# Substitutions in a minibinder against a TetR/AcrR family regulator

The target is a TetR/AcrR family transcriptional regulator from Rhodobacterales. The site is mostly helical, with a short stretch of loop, and presents a mixture of nonpolar side chains, threonines and charged residues.

Target sequence: MQDDTPTRDRLVTTAATLFRRQGYHATGLAEILAEAGVPKGSLYHHFPDGKAGLAMAAADWTAAFLIRIIDDAFQPAPGYREGMAHYCNKLAKLFQLTDAANTCPISALLFDGPESDAFRGHADHVFQRLIDAVAGHAQRLGLPPDEAVAQAETLLIAVEGAWTLARARRDAAVLRSLPARLLPG

Starting binder, 66 residues: MTKEQREFAQFLIDFARSEDISKEDMNIFMKAFKFKFGGASREDLEELKEILKENLGKELVESAEI

The two are predicted to dock like this:
Amino acid sequence: MQDDTPTRDRLVTTAATLFRRQGYHATGLAEILAEAGVPKGSLYHHFPDGKAGLAMAAADWTAAFLIRIIDDAFQPAPGYREGMAHYCNKLAKLFQLTDAANTCPISALLFDGPESDAFRGHADHVFQRLIDAVAGHAQRLGLPPDEAVAQAETLLIAVEGAWTLARARRDAAVLRSLPARLLPG
Amino acid sequence: MTKEQREFAQFLIDFARSEDISKEDMNIFMKAFKFKFGGASREDLEELKEILKENLGKELVESAEI
Repeated sequence: MQDDTPTRDRLVTTAATLFRRQGYHATGLAEILAEAGVPKGSLYHHFPDGKAGLAMAAADWTAAFLIRIIDDAFQPAPGYREGMAHYCNKLAKLFQLTDAANTCPISALLFDGPESDAFRGHADHVFQRLIDAVAGHAQRLGLPPDEAVAQAETLLIAVEGAWTLARARRDAAVLRSLPARLLPG
Repeated sequence: MTKEQREFAQFLIDFARSEDISKEDMNIFMKAFKFKFGGASREDLEELKEILKENLGKELVESAEI
């Protein structure tokens, strides 16, 4: 039975996976089409700008994916410290379960993605969505607004670095160690 | 589901039996599958959830998000 999932979604999630695995420039549109099981005409119908437009959508999908993990971590938490610990632990499990070789998708696309101000600006917006999600929880949990934003940016910076180091070491404990480093006591 | 996806499902079952996995951790299993197999269909995710229920118990898996 053929999958009824919208064709656009299959293209985007397939692209996000391949870009993470092998990089933007090494991934061809034909490869994405074949893996997604999608005709070429459907690609240009949804993405008239081709691979670059698809990369922007892949970044959006990745942001939404990560925001759901953020929400899952912080929503049940009694405080910001506990939510941060939940988030880092969920990321460590994701790292363990999905192959330590995977690059953080948004940073990977900035390093090896479309060379355009439009993509750079879009990636900045995607990072801001992540910061806003964490900061929103921080404020709900009692931090003043400017402190909430500062904590959220610090966490984003730390997670990006920790994922890279965890990958080099093949050790998810780098991610699990972040709460103690960032909020000792 | 593909052969690779079924092998990963078995890996998740083995992981859950060897580790102390909570109901909250079941959502990360579903997310890990989506993350690893970006082309996975909704039907693949439903099949995964049923496989996990059969092997790990309905109560542990029931709240997992597709």

All structures and binding outcomes described here are computed, and none has been measured. Each mutant is made from, and compared with, the incumbent, meaning the best design up to that point.

## Helices 1 and 2 around target L97

Introduced into the starting binder, A32V is a predicted setback for binding. Binder A32, in helix 2, rests its methyl group against target L97. The mutant cannot be placed on the target with confidence, so the contacts of valine are unknown. Its branched side chain may need more room than this position offers.

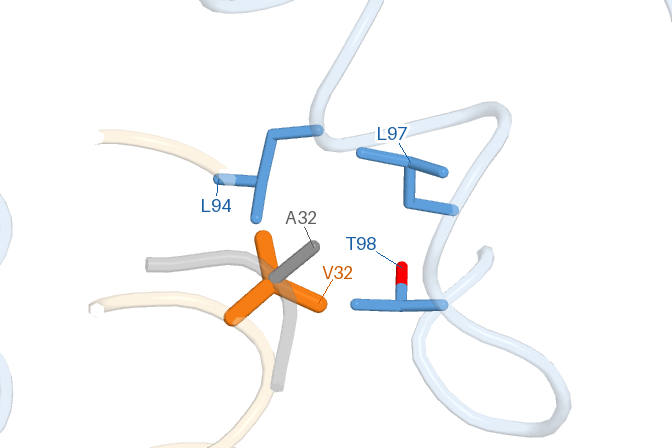
A32V beside target L94, L97 and T98, with the old side chain in gray, the new one in orange and target residues in blue. In every panel, a dashed line is a polar contact in that particular model; the discussion ignores those that don't recur across predictions.

Applied to this binder, L12D is predicted to be highly detrimental to binding the target. Binder L12 meets target L97 from helix 1, and the aspartate mutant has no reliable bound structure. A short, charged side chain would plausibly give up the nonpolar contact and be costly to shield from water.

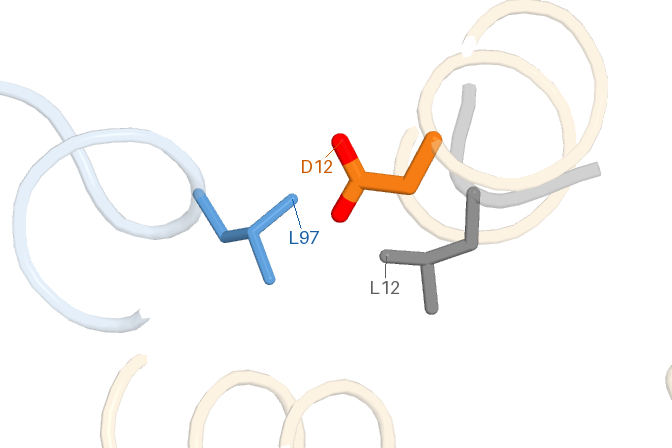
L12D, superimposed on the incumbent's pose, next to target L97.

## Helix 2 and the adjoining loop

In this model, G38Y appears to leave the binder worse at binding the target. Binder G38 lies in the loop after helix 2, where its backbone forms hydrogen bonds with target T13 and T17. The placement of the mutant is uncertain, but a tyrosine ring could obstruct such a close approach of the main chain.

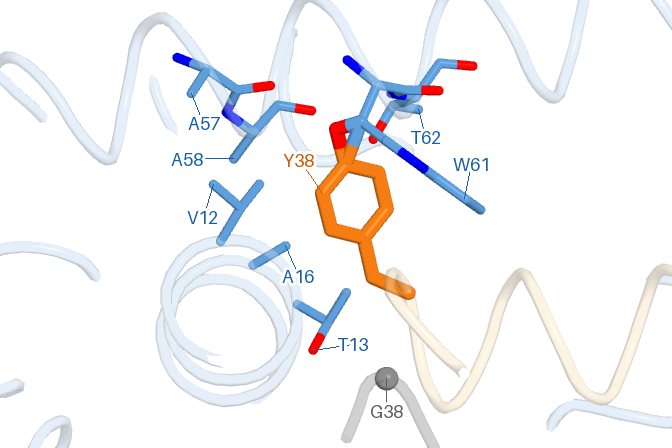
G38Y among target residues including T13, A16, A58 and W61.

The likely effect of F35D is that binding gets much weaker. Binder F35, in helix 2, lies against target R20, F65, L94, T98 and P105, and its backbone forms a hydrogen bond with R20. No dependable complex emerges for the mutant. Although aspartate could in principle pair with the arginine, the largely nonpolar surroundings probably suit it poorly.

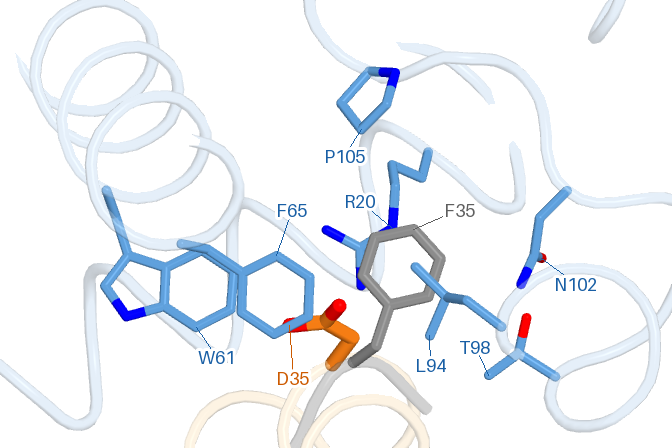
F35D, overlaid on the incumbent's pose, with target residues including R20, F65, L94 and T98.

Owing to F37I, the complex is predicted to weaken sharply. Binder F37, in the loop, only grazes target T17, and the isoleucine mutant has no well-defined position on the target. The contacts do not explain so large a loss. One possibility is that phenylalanine helps to shape the binder's own loop.

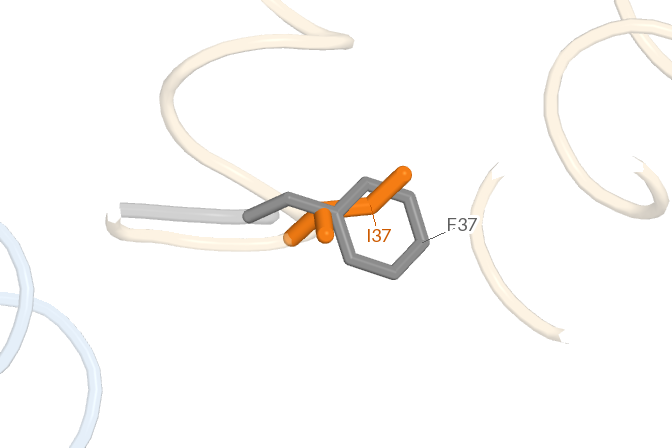
F37I, superimposed on the incumbent's pose, with no target residue near enough to be drawn.

The mutant F35S is classified by the prediction as strongly affinity-reducing. It removes the binder ring that lies against target F65, L94 and their neighbors, and its own bound arrangement is unresolved. Because serine is uncharged, the loss seen with aspartate probably involves more than charge: neither short, polar side chain can cover this nonpolar patch.

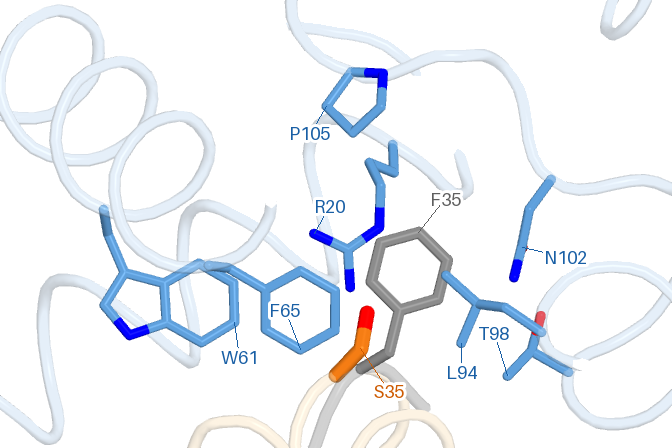
F35S, overlaid on the incumbent's pose, facing target residues including W61, F65, L94 and P105.

## Contacts with target K93 and L97

Introduced into this binder, D25S is an expected setback for binding. Binder D25, in helix 2, lies against target K93 and forms a salt bridge with it. The mutant's contacts cannot be assigned reliably, but serine has no charge to pair with the lysine, which is a reasonable explanation for the decline.

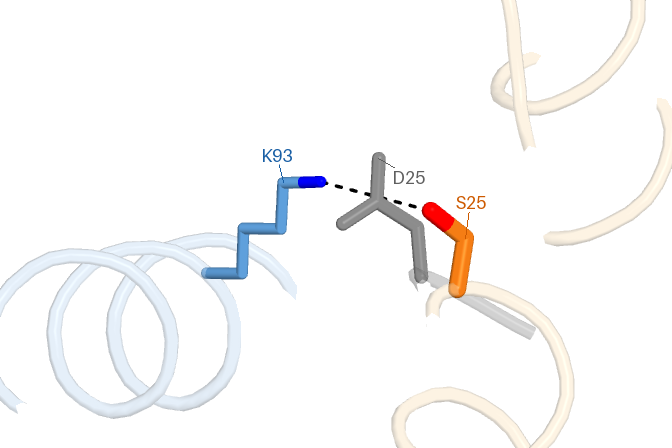
D25S next to target K93.

Applied to this binder, F15L is predicted to be about neutral for binding the target. Binder F15, in helix 1, packs against target L97, whereas leucine only just reaches it. Binder D25 also loses its packing against target K93. These reductions appear tolerable, but the substitution offers no advantage, and the starting design remains the incumbent.

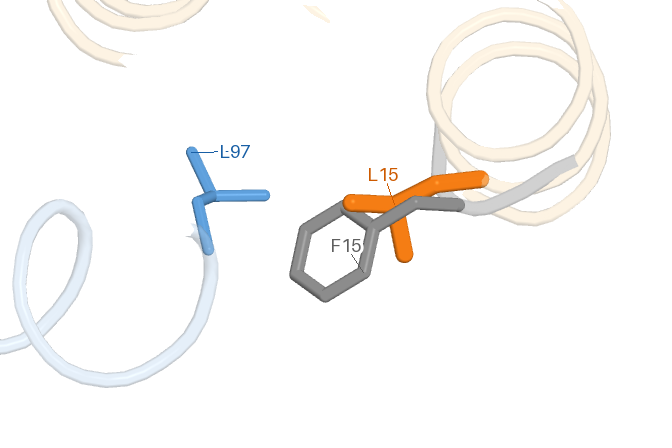
F15L next to target L97.

## The surface from target T13 to L97

In this model, G38N appears to leave the binder far worse at binding the target. The binder loop originally forms backbone hydrogen bonds with target T13 and T17 at this position, and the mutant gives no trustworthy complex. Asparagine fares worse than the larger tyrosine, so bulk alone is an inadequate explanation. The loop may depend on both the conformational freedom of glycine and its lack of a side chain.

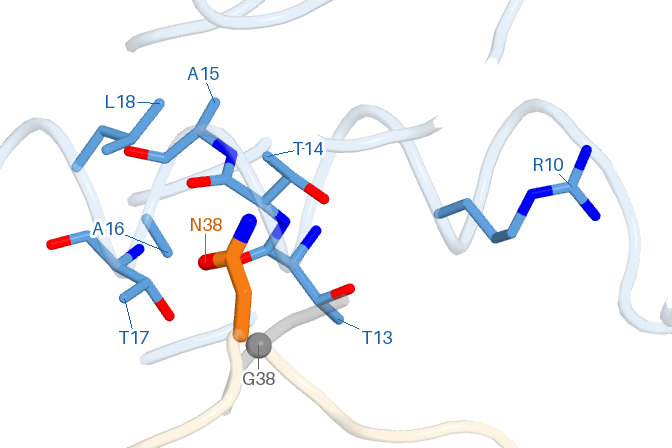
G38N, superimposed on the incumbent's pose, near target residues including T13, T14 and T17.

The likely effect of F35V is that binding gets far weaker. The binder loses the phenylalanine that reaches target F65, L94 and T98, and where valine would sit is uncertain. Nonpolar character alone seems insufficient here. Valine is short and branches next to the backbone, so it probably cannot reach across the patch, and it is also less favorable in a helix.

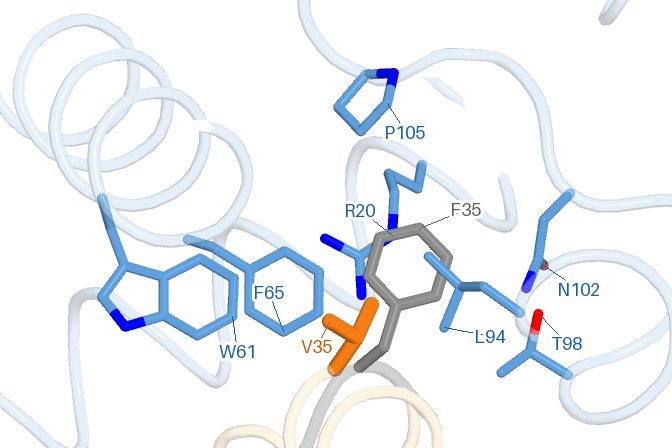
F35V, overlaid on the incumbent's pose, with target residues including R20, W61, F65 and T98.

Owing to A32H, the modelled complex weakens greatly. The binder's small contact with target L97 gives way to a bulky, polar ring, and no credible bound structure results. The penalty exceeds that of valine, consistent with a confined, nonpolar space between helix 2 and the target.

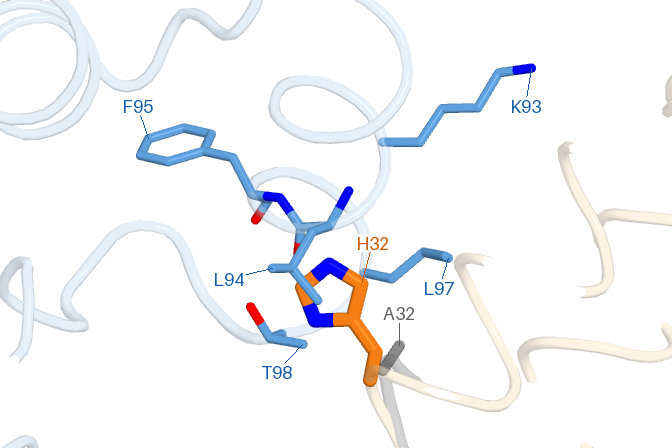
A32H, superimposed on the incumbent's pose, beside target K93, L94, F95, L97 and T98.

The mutant G39A is classified by the prediction as affinity-enhancing. Binder G39, in the loop, makes only glancing contact with target T13 and T14. Alanine forms a backbone hydrogen bond with T14 and packs against target E35. Elsewhere, binder K34 gains contact with target T13, while binder I28 loses contact with target K90.

The methyl group may both add packing and restrict the loop to a shape suited to hydrogen bonding. Adjacent glycines can therefore differ in their tolerance of a side chain, although alanine is untested at position 38. G39A is carried forward in the new incumbent.

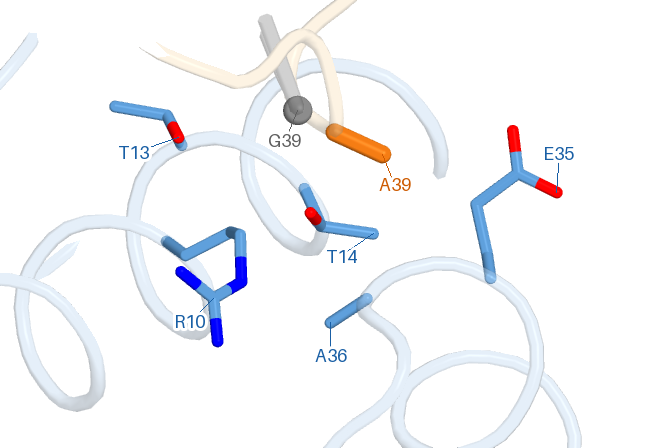
G39A with target R10, T13, T14, E35 and A36.

## The nonpolar face from target L97 to W61

Introduced into the G39A incumbent, L12F is a predicted setback for binding. Binder L12 packs against target L97, and the phenylalanine mutant cannot be positioned with any certainty. The substitution preserves nonpolar character, so the loss suggests that size and shape also matter, either at the interface or between the binder's helices.

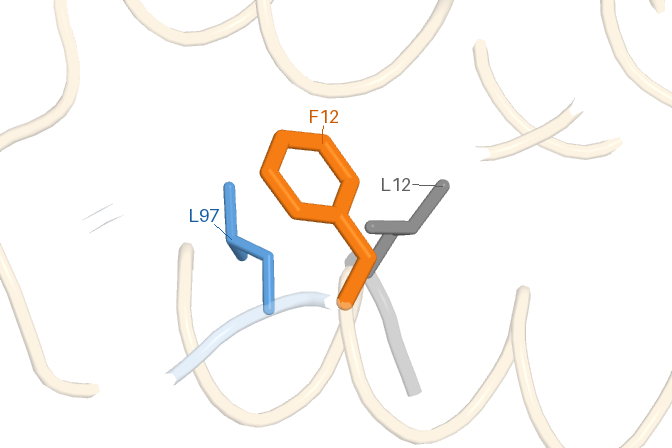
L12F next to target L97.

Applied to the same incumbent, L12E is predicted to be severely detrimental to binding the target. The leucine that meets target L97 is again replaced, and the new contacts are undetermined. Glutamate is longer than aspartate, yet both incur large losses, while phenylalanine incurs a smaller one. Negative charge thus appears especially unsuitable at binder position 12.

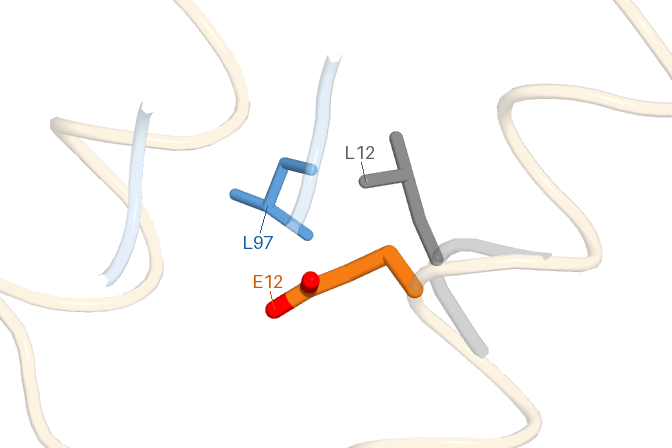
L12E, overlaid on the incumbent's pose, next to target L97.

In this model, A32V, now combined with G39A, appears to leave the binder worse at binding the target. This time the complex is defined well enough to inspect, and valine contacts target L97 as alanine does. Binder F15 gains packing against target K93, binder D25 a salt bridge with target K90, and binder G38 a backbone hydrogen bond with target T14.

These gains do not account for the decline, and they show that added contacts need not mean a better design. Crowding or the lower helix propensity of valine could be responsible. The incumbent keeps A32.

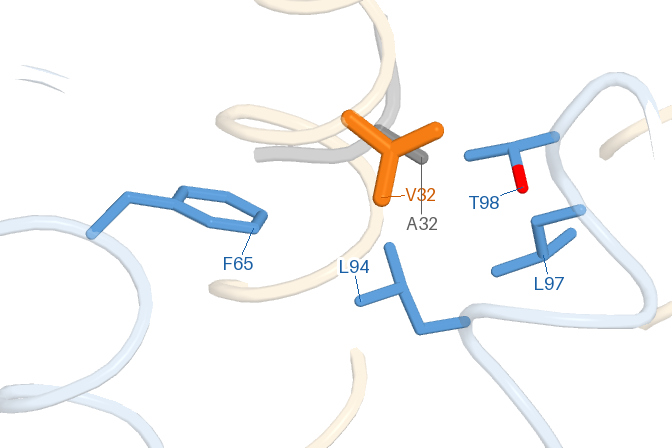
A32V with target F65, L94, L97 and T98.

The likely effect of F35M is that binding gets much stronger. In the incumbent, binder F35 lies against target R20, W61, F65, T98 and P105, with backbone hydrogen bonds to target T17 and R20. Of these, methionine retains the bond to T17 and the packing against W61 and T98. Farther away, binder F15 and I21 come to rest against target K93, binder D20 forms a backbone hydrogen bond with that lysine, and binder F8 loses contact with target L97.

Methionine offers a nonpolar reach that aspartate, serine and valine lack, and it is more flexible than phenylalanine. It may therefore occupy the patch while letting the binder settle more favorably around target K93. F35M/G39A becomes the incumbent.

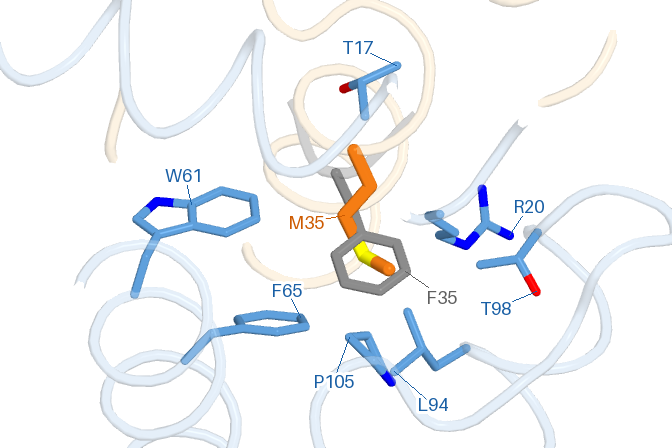
F35M among target residues including T17, R20, W61, F65 and T98.

## The polar edge at target D72 and K90

Owing to E24S, the complex is predicted to strengthen. Binder E24, in helix 2, lies against target D72, which puts like charges close together. Serine keeps that contact and adds a hydrogen bond with target K90, while binder M35 gains packing against target R20. Relief of charge repulsion and the new hydrogen bond are both plausible causes, and this mutant does not separate them. E24S is carried forward.

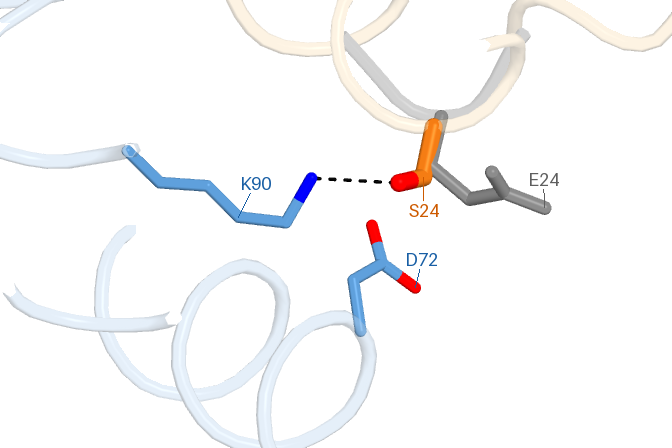
E24S with target D72 and K90.

## The interface as a whole

The best design overall is E24S/F35M/G39A, which is predicted to bind far better than the starting binder and has a confidently modelled interface.

Final sequence: MTKEQREFAQFLIDFARSEDISKSDMNIFMKAFKMKFGAASREDLEELKEILKENLGKELVESAEI

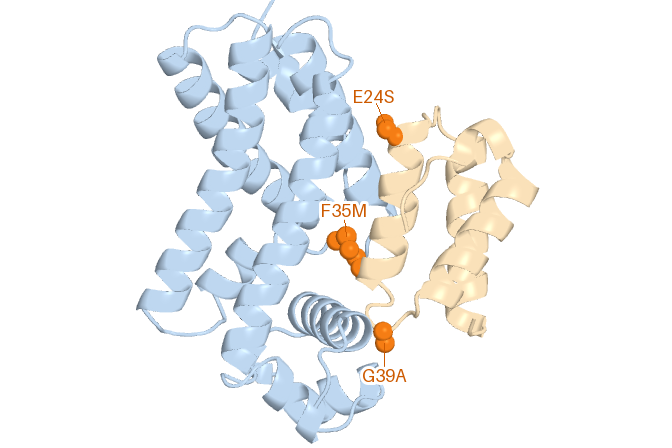
The final complex, with the target in pale blue, the binder in pale orange and the side chains changed by E24S/F35M/G39A as orange spheres.

The predictions favor a binder that surrounds target L97 with nonpolar side chains, here F11, L12, F15, F29 and A32. Leucine is preferred at position 12 and alanine at 32, while position 15 accepts leucine as well as phenylalanine. Binder position 35 is best served by a long, flexible, nonpolar side chain: in the final model, methionine lies against target R20, W61, F65 and T98. In the adjoining binder loop, the favored residues are F37, G38 and A39, with the backbone of the latter pair hydrogen-bonded to the target's T13, T14 and T17 surface.

At the polar edge, the predictions favor aspartate at binder position 25, paired with target K90 and K93, and a small, neutral hydrogen-bonding residue at 24, beside target D72. Binder N27, K36 and E65 make further polar contacts with target D72, D99 and R68, respectively, although no mutant tests their value. The binder features to avoid, according to these models, are acidic residues or phenylalanine at 12, glutamate at 24, loss of the charge at 25, added bulk at 32, short side chains at 35, isoleucine at 37 and replacement of the glycine at 38.